# Design review: a nanobody against a bAvd family protein

The target is a bacterial diversity-generating retroelement protein of the bAvd family.

Target sequence: MSKPHKRLVAWQKSIDLVLVEKVYEVSKNLPRDEIYGLTSQLRRAAVSVPSNIAEGAAGRSPGQFKNYLSVAIGSLNELATQIEIVRRIGYLSASAVAKTEALIDECLAVTYGLRKSLN

Starting nanobody, numbered sequentially along the chain: QVQLQESGGGLVQAGGSLRLSCAVSGITSSKYSIYWYRQAPGKQRELVAIITSRNIPIYADSAKGRFTISRDNTKNTVYLQMDNLKPEDTAVYYCNAVAGEDDYWGQGTQVTVSS

A model of the two together, with the target as the first chain:
């Protein structure tokens, strides 16, 4: 992997880890009944993002790396939907999830950008 | 039909500044993201900066502290202000717009930084 891609991967991982931290923080405020439901699903989707970036970056071909990036994008979209569910059913207010939504958008943008940089 | 037109490239001495523009036409929504990429001869295309549909700027490490991305919605134009330019910034710079499922590219503008 070239030096510019290594810097982008490190940058992506940093942003993804901030998102994971925020998801764990906001999901603590969900009802206890959701421990094995939405709370578990949110955290699994969030952790999947940096996990797939790291797996794809580990000496894989550009085609394989693009596949892992596509999985990460899927996990980010899943997370976005789950956050919308949390908001719509009233577990958390729009203001309570705003930072998390912004981070998801940032992670999506960078992950799309990284995937496009691979030919 | 959607068109992206980059402008503002040119020749500049190291330490100088350039402001690139990406004029967007044919997208009626303000809900699009702009990506700036650059590509030097013989090198891979490199992501430089992003401004998201929610106007959040994001910078690659090579750009942090030197480049600023901004959007003027009244002119439907995204700018990349490039300060303290270095010879390694020499490349063709491309803007890329993403609106929903659609993905649009400009033709690029050459930036050359002499030492």

All structures and changes in binding described here are computed predictions, and none has been confirmed by measurement.

## CDR2 and CDR3 at target Trp11 and Lys116

The first variant makes the nanobody substitutions Ile58Phe and Asp103Glu. Ile58, in CDR2, rests against target Trp11, Glu106 and Val110, while Asp103, in CDR3, forms a salt bridge with target Lys116. The variant is expected to be a weaker binder than the starting design and is dropped. It yields no reliable pose, so it is unclear whether the bulkier ring or the longer acid is responsible.

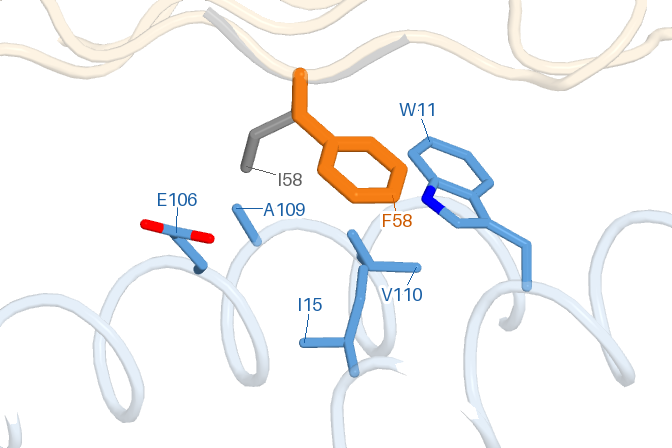
Ile58Phe laid onto the earlier design's pose, with the old side chain gray, the new one orange, and target Trp11, Ile15, Glu106, Ala109 and Val110 blue. These views use one predicted model apiece and draw its polar contacts as dashes; the discussion ignores those that don't recur across predictions.

Tyr59Phe and Val98Ile alter residues that only graze the target, at Trp11 and Lys116 respectively. A weaker binder is expected, and the starting design stays. Both substitutions are conservative, removing a hydroxyl and adding a carbon, and there is no dependable model of the complex to explain their cost.

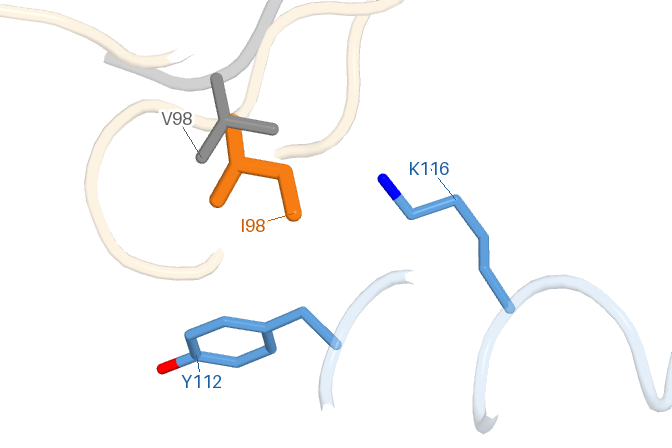
Val98Ile beside target Tyr112 and Lys116.

## CDR1 at target Leu108, Ala109 and Tyr112

Ser33Phe in CDR1 comes with Gly100Glu in CDR3. Neither original residue has a lasting contact with the target. This variant is expected to be a much stronger binder and becomes the best design so far.

Phe33 lies against target Leu108, Ala109 and Tyr112, whereas Glu100 finds no steady partner. Nanobody Arg54 gains a contact with target Glu101 and a backbone hydrogen bond to target Asp105. Meanwhile, nanobody Tyr35 and Tyr37 let go of target Gly113, and Arg45 loses its hydrogen bond to target Lys116. Covering a hydrophobic patch with a ring is the likeliest source of the gain, although the two substitutions are not tested apart.

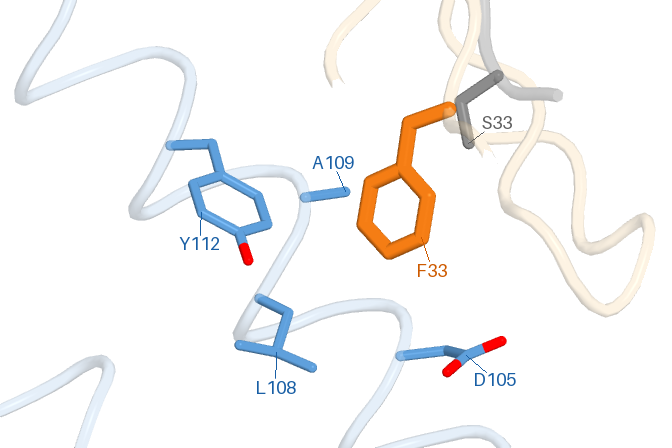
Ser33Phe with target Asp105, Leu108, Ala109 and Tyr112.

## CDR2 at target Trp11 and the acidic patch around Asp105

Ile56Leu and Ile58Leu move the branch point of two CDR2 side chains. In the best design so far, Ile56 touches target Ala102, and Ile58 touches target Trp11 and Glu106. The pair is expected to give a stronger binder, and both are carried forward. The leucines keep the same partners. Elsewhere, nanobody Glu46 gains a salt bridge with target Arg7, and Arg54 loses its backbone hydrogen bond to target Asp105. A subtly better fit is plausible, but the local contacts do not explain the gain.

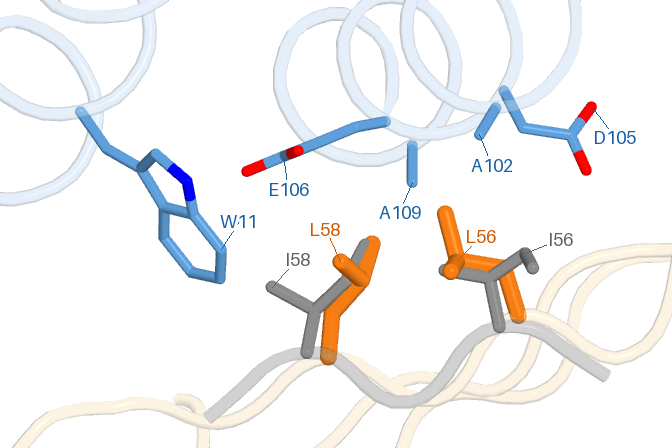
Ile56Leu and Ile58Leu near target Trp11, Ala102, Asp105 and Glu106.

Next come Arg54Ser and Leu58Phe. Arg54 lies against target Asp105 and forms a salt bridge with it, while Leu58 meets target Trp11 and Glu106. The result is expected to be a much weaker binder and is set aside. The pose shifts: Ser54 hydrogen-bonds to target Glu106, Phe58 sits on target Arg7, Leu8 and Trp11, and target Arg7 trades its salt bridge with nanobody Glu46 for one with Asp61. Losing the charge pair at position 54 may let the loop slide, though the larger ring could also contribute.

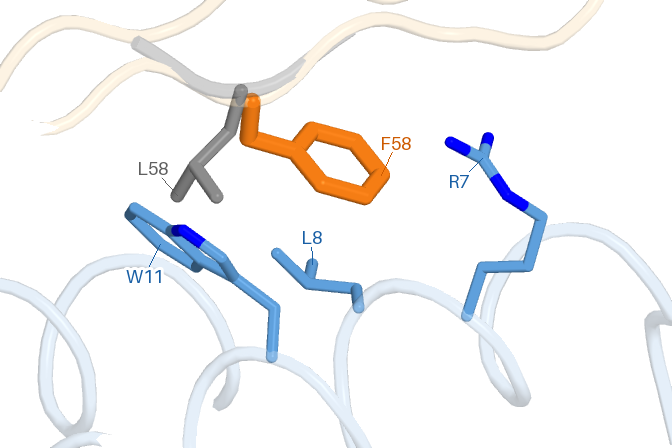
Leu58Phe with target Arg7, Leu8 and Trp11, the old binder laid onto the new pose.

Arg54Tyr replaces the same salt-bridging arginine, and Glu100Ser replaces a residue that just brushes target Tyr112. This variant is also expected to be a much weaker binder, so neither is kept. Tyr54 touches target Glu101, Ala102 and Asp105, with a backbone hydrogen bond to Asp105, and the Ser100 backbone bonds to target Tyr112. However, the salt bridges to target Asp105 and Arg7 are gone. Extra packing seems a poor exchange for complementary charge on this acidic surface.

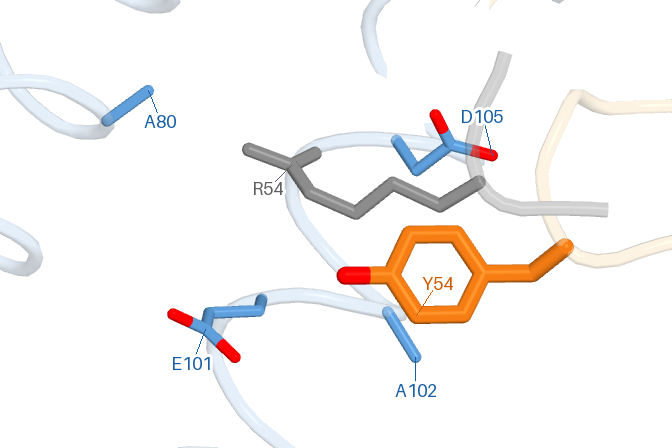
Arg54Tyr among target Ala80, Glu101, Ala102 and Asp105.

Leu58Phe is now paired with Ala99Arg. Leu58 contacts target Trp11 and Glu106, and Ala99 in CDR3 has no stable contact. The combination is expected to be a stronger binder and becomes the best design so far.

Phe58 keeps the leucine's partners and adds target Asp105, which nanobody Leu56 now reaches too. Nanobody Asp103 regains its salt bridge with target Lys116. Arg99 makes no lasting contact, so any contribution from it is probably indirect. Phe58 also appears in two variants predicted to be weaker, which suggests that the accompanying substitution matters greatly.

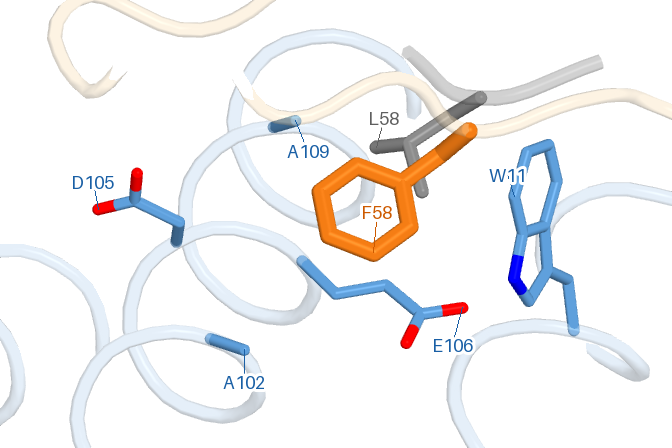
Leu58Phe with target Trp11, Ala102, Asp105, Glu106 and Ala109.

Arg54Ile and Phe58Asn follow. Arg54 now touches target Glu101 as well as pairing with Asp105, and Phe58 spans target Trp11, Asp105 and Glu106. A much weaker binder is expected, and the variant is dropped. No trustworthy pose emerges, but isoleucine cannot form a salt bridge, and asparagine probably offers the target's tryptophan too little nonpolar surface.

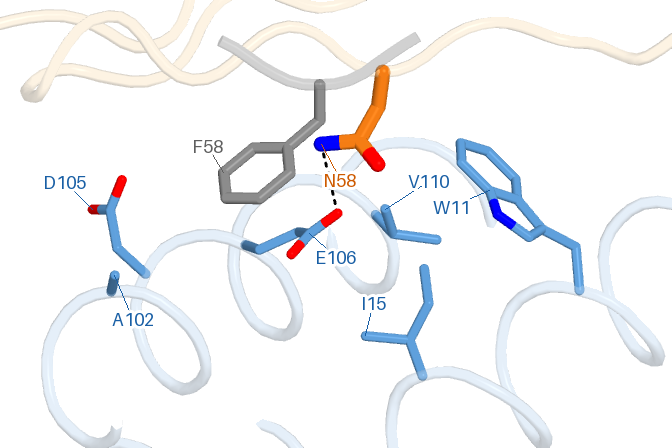
Phe58Asn near target Trp11, Asp105, Glu106 and Val110.

Thr52Pro and Arg54Lys both change partners of target Asp105, which takes a hydrogen bond from Thr52 and a salt bridge from Arg54. The variant is expected to be a much weaker binder and is not retained. Its placement is uncertain. Proline lacks the hydroxyl and may distort the loop, while lysine keeps the charge without arginine's flat hydrogen-bonding group. Either could be the cause, so lysine alone remains untested.

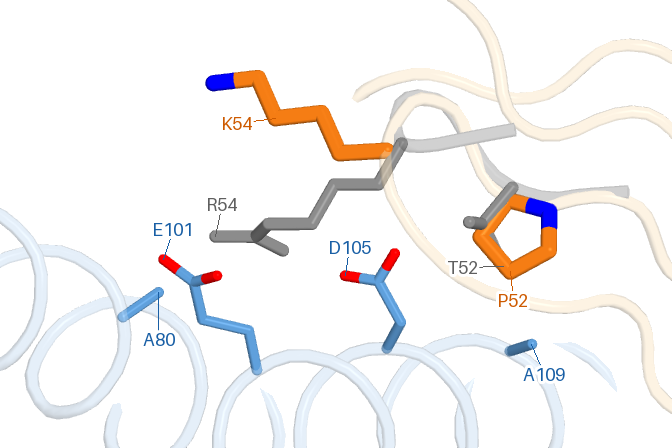
Thr52Pro and Arg54Lys laid onto the earlier design's pose, with target Glu101, Asp105 and Ala109.

Thr52Ser and Arg54Tyr revisit these partners of target Asp105. Again the expectation is a much weaker binder, and the best design so far stands. The complex cannot be modelled with confidence. Because serine keeps a hydroxyl, the lost positive charge is the more likely cause, in line with the earlier tyrosine variant.

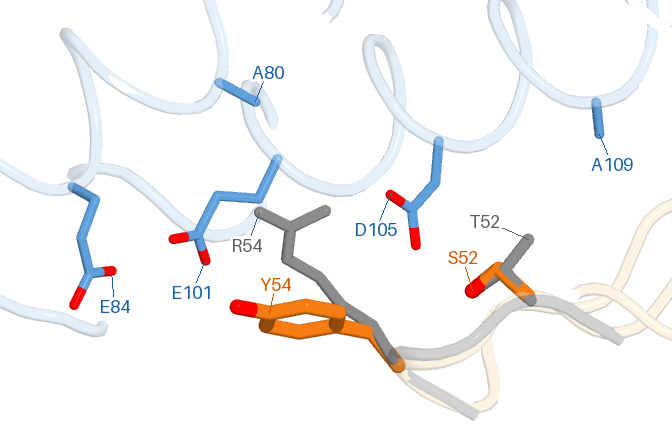
Thr52Ser and Arg54Tyr laid onto the earlier design's pose, with target Glu84, Glu101 and Asp105.

Tyr35Arg accompanies Arg54Val. Tyr35, in CDR1, rests on target Ala109 and hydrogen-bonds to its backbone, while Arg54 engages target Glu101 and Asp105. Together they are expected to make a much weaker binder, and both are discarded. There is no reliable pose, but an arginine at position 35 apparently cannot stand in for the one at 54, and it may put a charge against nonpolar surface.

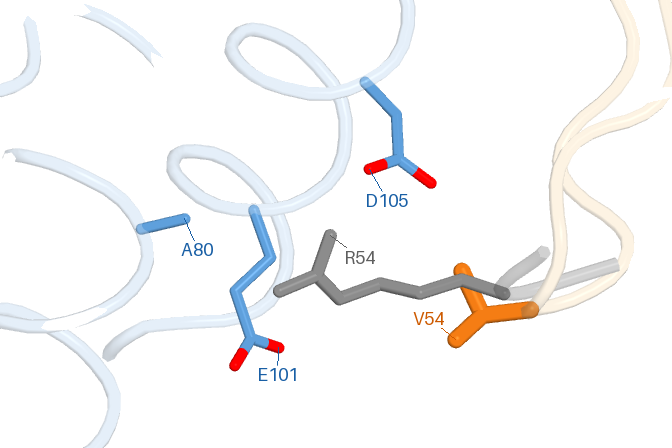
Arg54Val laid onto the earlier design's pose, beside target Ala80, Glu101 and Asp105.

Leu56Ser and Phe58Asp make CDR2 more polar. Leu56 covers target Ala102 and Asp105, and Phe58 covers target Trp11, Asp105 and Glu106. This design is expected to be a much weaker binder and goes no further. With no clear pose, the reason is an inference: both substitutions remove hydrophobic bulk, and Asp58 would bring a negative charge close to the target's acids.

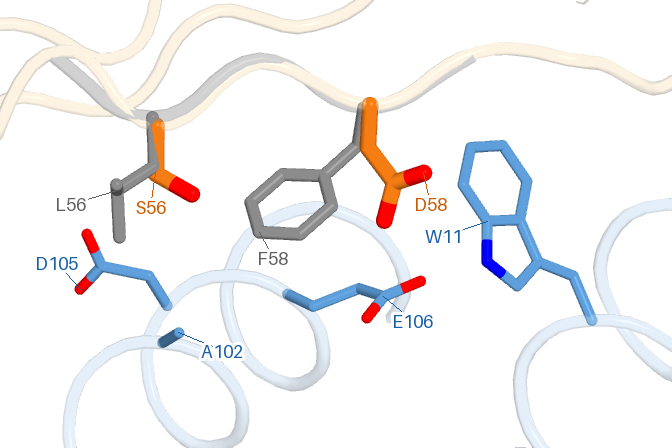
Leu56Ser and Phe58Asp laid onto the earlier design's pose, with target Trp11, Ala102, Asp105 and Glu106.

## The surface around target Ala109

Phe33His and Ile50Tyr act on the same patch. Phe33 contacts target Leu108, Ala109 and Tyr112, and Ile50 in CDR2 also touches target Ala109. The variant is expected to be a much weaker binder, so it is dropped. It has no convincing pose. Histidine may be too polar for this patch, and tyrosine may crowd the space over the alanine.

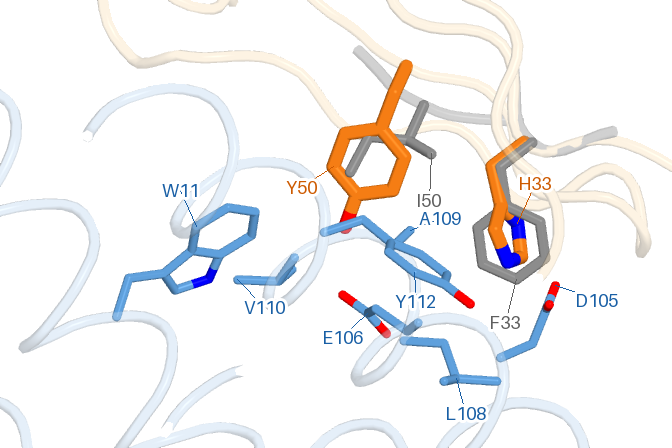
Phe33His and Ile50Tyr near target Trp11, Leu108, Ala109, Val110 and Tyr112.

Phe33Leu and Phe58Val exchange rings for aliphatic side chains, one over target Leu108, Ala109 and Tyr112 and the other over target Trp11, Asp105 and Glu106. A much weaker binder is expected, and both phenylalanines stay. The binding geometry is unresolved. Since the replacements are still hydrophobic, size and shape probably matter at one or both sites.

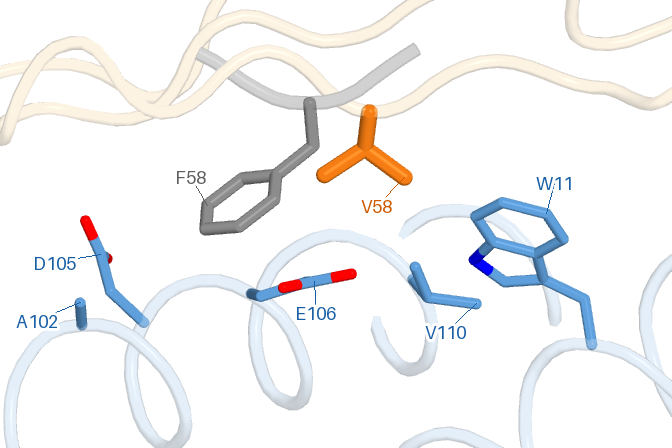
Phe58Val with target Trp11, Asp105, Glu106 and Val110.

Phe33Trp enlarges the ring on target Leu108, Ala109 and Tyr112, while Tyr59Asp changes a residue in glancing contact with target Trp11. This pair is expected to yield a much weaker binder and is not adopted. Trp33 keeps the patch and hydrogen-bonds to target Asp105, but the pose shifts. Nanobody Thr52 loses its own hydrogen bond to that aspartate, and framework Gln44 and Glu46 lose their links to target Pro4 and Arg7, respectively. The larger ring may displace the nanobody, although the new charge at 59 could share the blame.

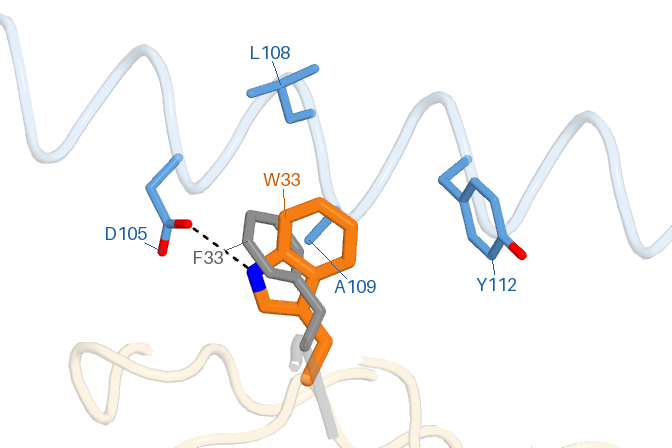
Phe33Trp beside target Asp105, Leu108, Ala109 and Tyr112.

## CDR3 at target Lys116

Asn96Asp and Asp103Phe relocate the negative charge facing target Lys116, which has a hydrogen bond with Asn96 and a salt bridge with Asp103. The variant is expected to be a much weaker binder and is set aside. Asp96 takes over the salt bridge and Phe103 lies against the lysine, while nanobody Tyr37 loses contact with it. These contacts do not readily explain so large a loss, though burying an acid at position 96 may be costly.

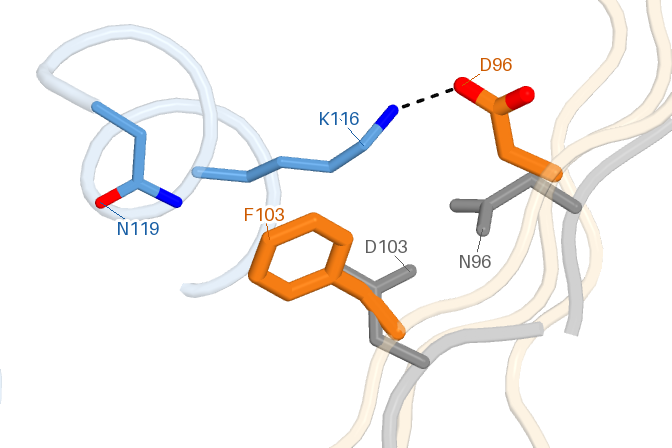
Asn96Asp and Asp103Phe with target Lys116 and Asn119.

## CDR1 and CDR2 along the target helix

Arg54Ser is combined with Glu100Gly. Arg54 touches target Glu101 and pairs with Asp105, whereas Glu100 only skims target Tyr112 and Arg115. The outcome is expected to be a much weaker binder, leaving the best design so far unchanged. Ser54 hydrogen-bonds to target Asp105, and Gly100 stays marginal to the interface. With little else altered, a neutral hydrogen bond seems unable to replace the salt bridge, though glycine may also loosen CDR3.

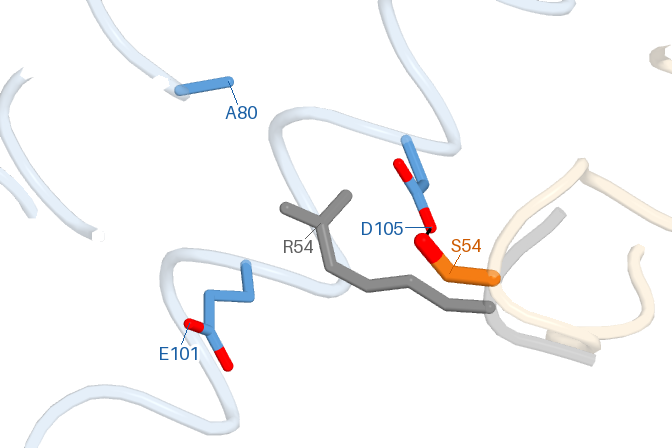
Arg54Ser near target Ala80, Glu101 and Asp105.

Phe33Val shrinks the side chain on target Leu108, Ala109 and Tyr112, and Phe58Trp enlarges the one on target Trp11, Asp105 and Glu106. This variant is expected to be a much weaker binder and is not kept. The nanobody adopts a different pose, with Val33 on target Ala109 and Val110, and Trp58 on target Leu8 and Trp11. Redistributing bulk between the two sites probably spoils the earlier fit.

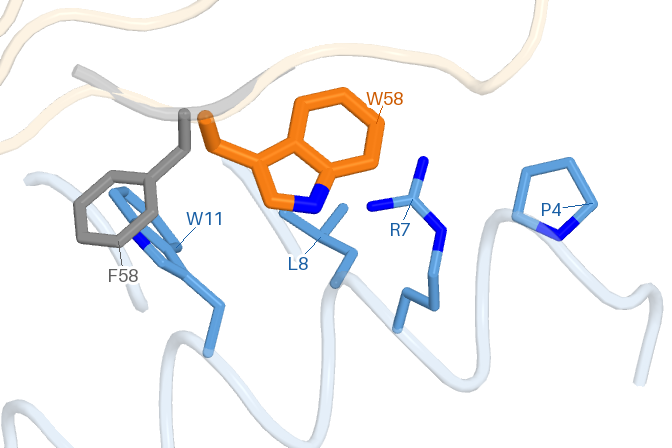
Phe58Trp with target Pro4, Arg7, Leu8 and Trp11, the old binder laid onto the new pose.

## The whole interface

The best design overall carries Ser33Phe, Ile56Leu, Ile58Phe (by way of leucine), Ala99Arg and Gly100Glu. It is expected to be a much stronger binder than the starting nanobody, and its interface is modelled with confidence.

Final sequence: QVQLQESGGGLVQAGGSLRLSCAVSGITSSKYFIYWYRQAPGKQRELVAIITSRNLPFYADSAKGRFTISRDNTKNTVYLQMDNLKPEDTAVYYCNAVREEDDYWGQGTQVTVSS

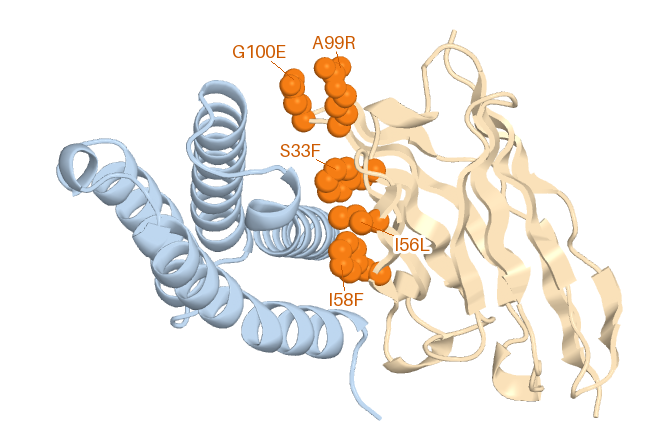
The whole final complex, with the target pale blue, the binder pale orange and the side chains that differ from the start as orange spheres.

The predictions favor a nanobody that covers the target's hydrophobic patches and complements the charges beside them. Phenylalanine is the preferred residue at position 33, over target Leu108, Ala109 and Tyr112. In CDR2, they favor Arg54 and the Thr52 hydroxyl at target Asp105, leucine at 56, and phenylalanine or leucine at 58 against target Trp11.

Around this core, the favored design keeps Tyr35 and Ile50 on target Ala109, and Asn96 and Asp103 on target Lys116. The framework takes part too: Glu46 pairs with target Arg7, Leu47 covers target Leu8 and Trp11, and Tyr37 and Trp105 lie against target Lys116. Nanobody Arg99 and Glu100 have no clear role in the contacts.

Above all, the predictions argue against replacing Arg54, since every variant lacking it is expected to be a much weaker binder. They also disfavor smaller, larger or more polar replacements for Phe33, valine, tryptophan or polar residues at 58, and moving the CDR3 acid from 103 to 96. Because all substitutions come in pairs, these preferences are inferences, firmest where several variants agree.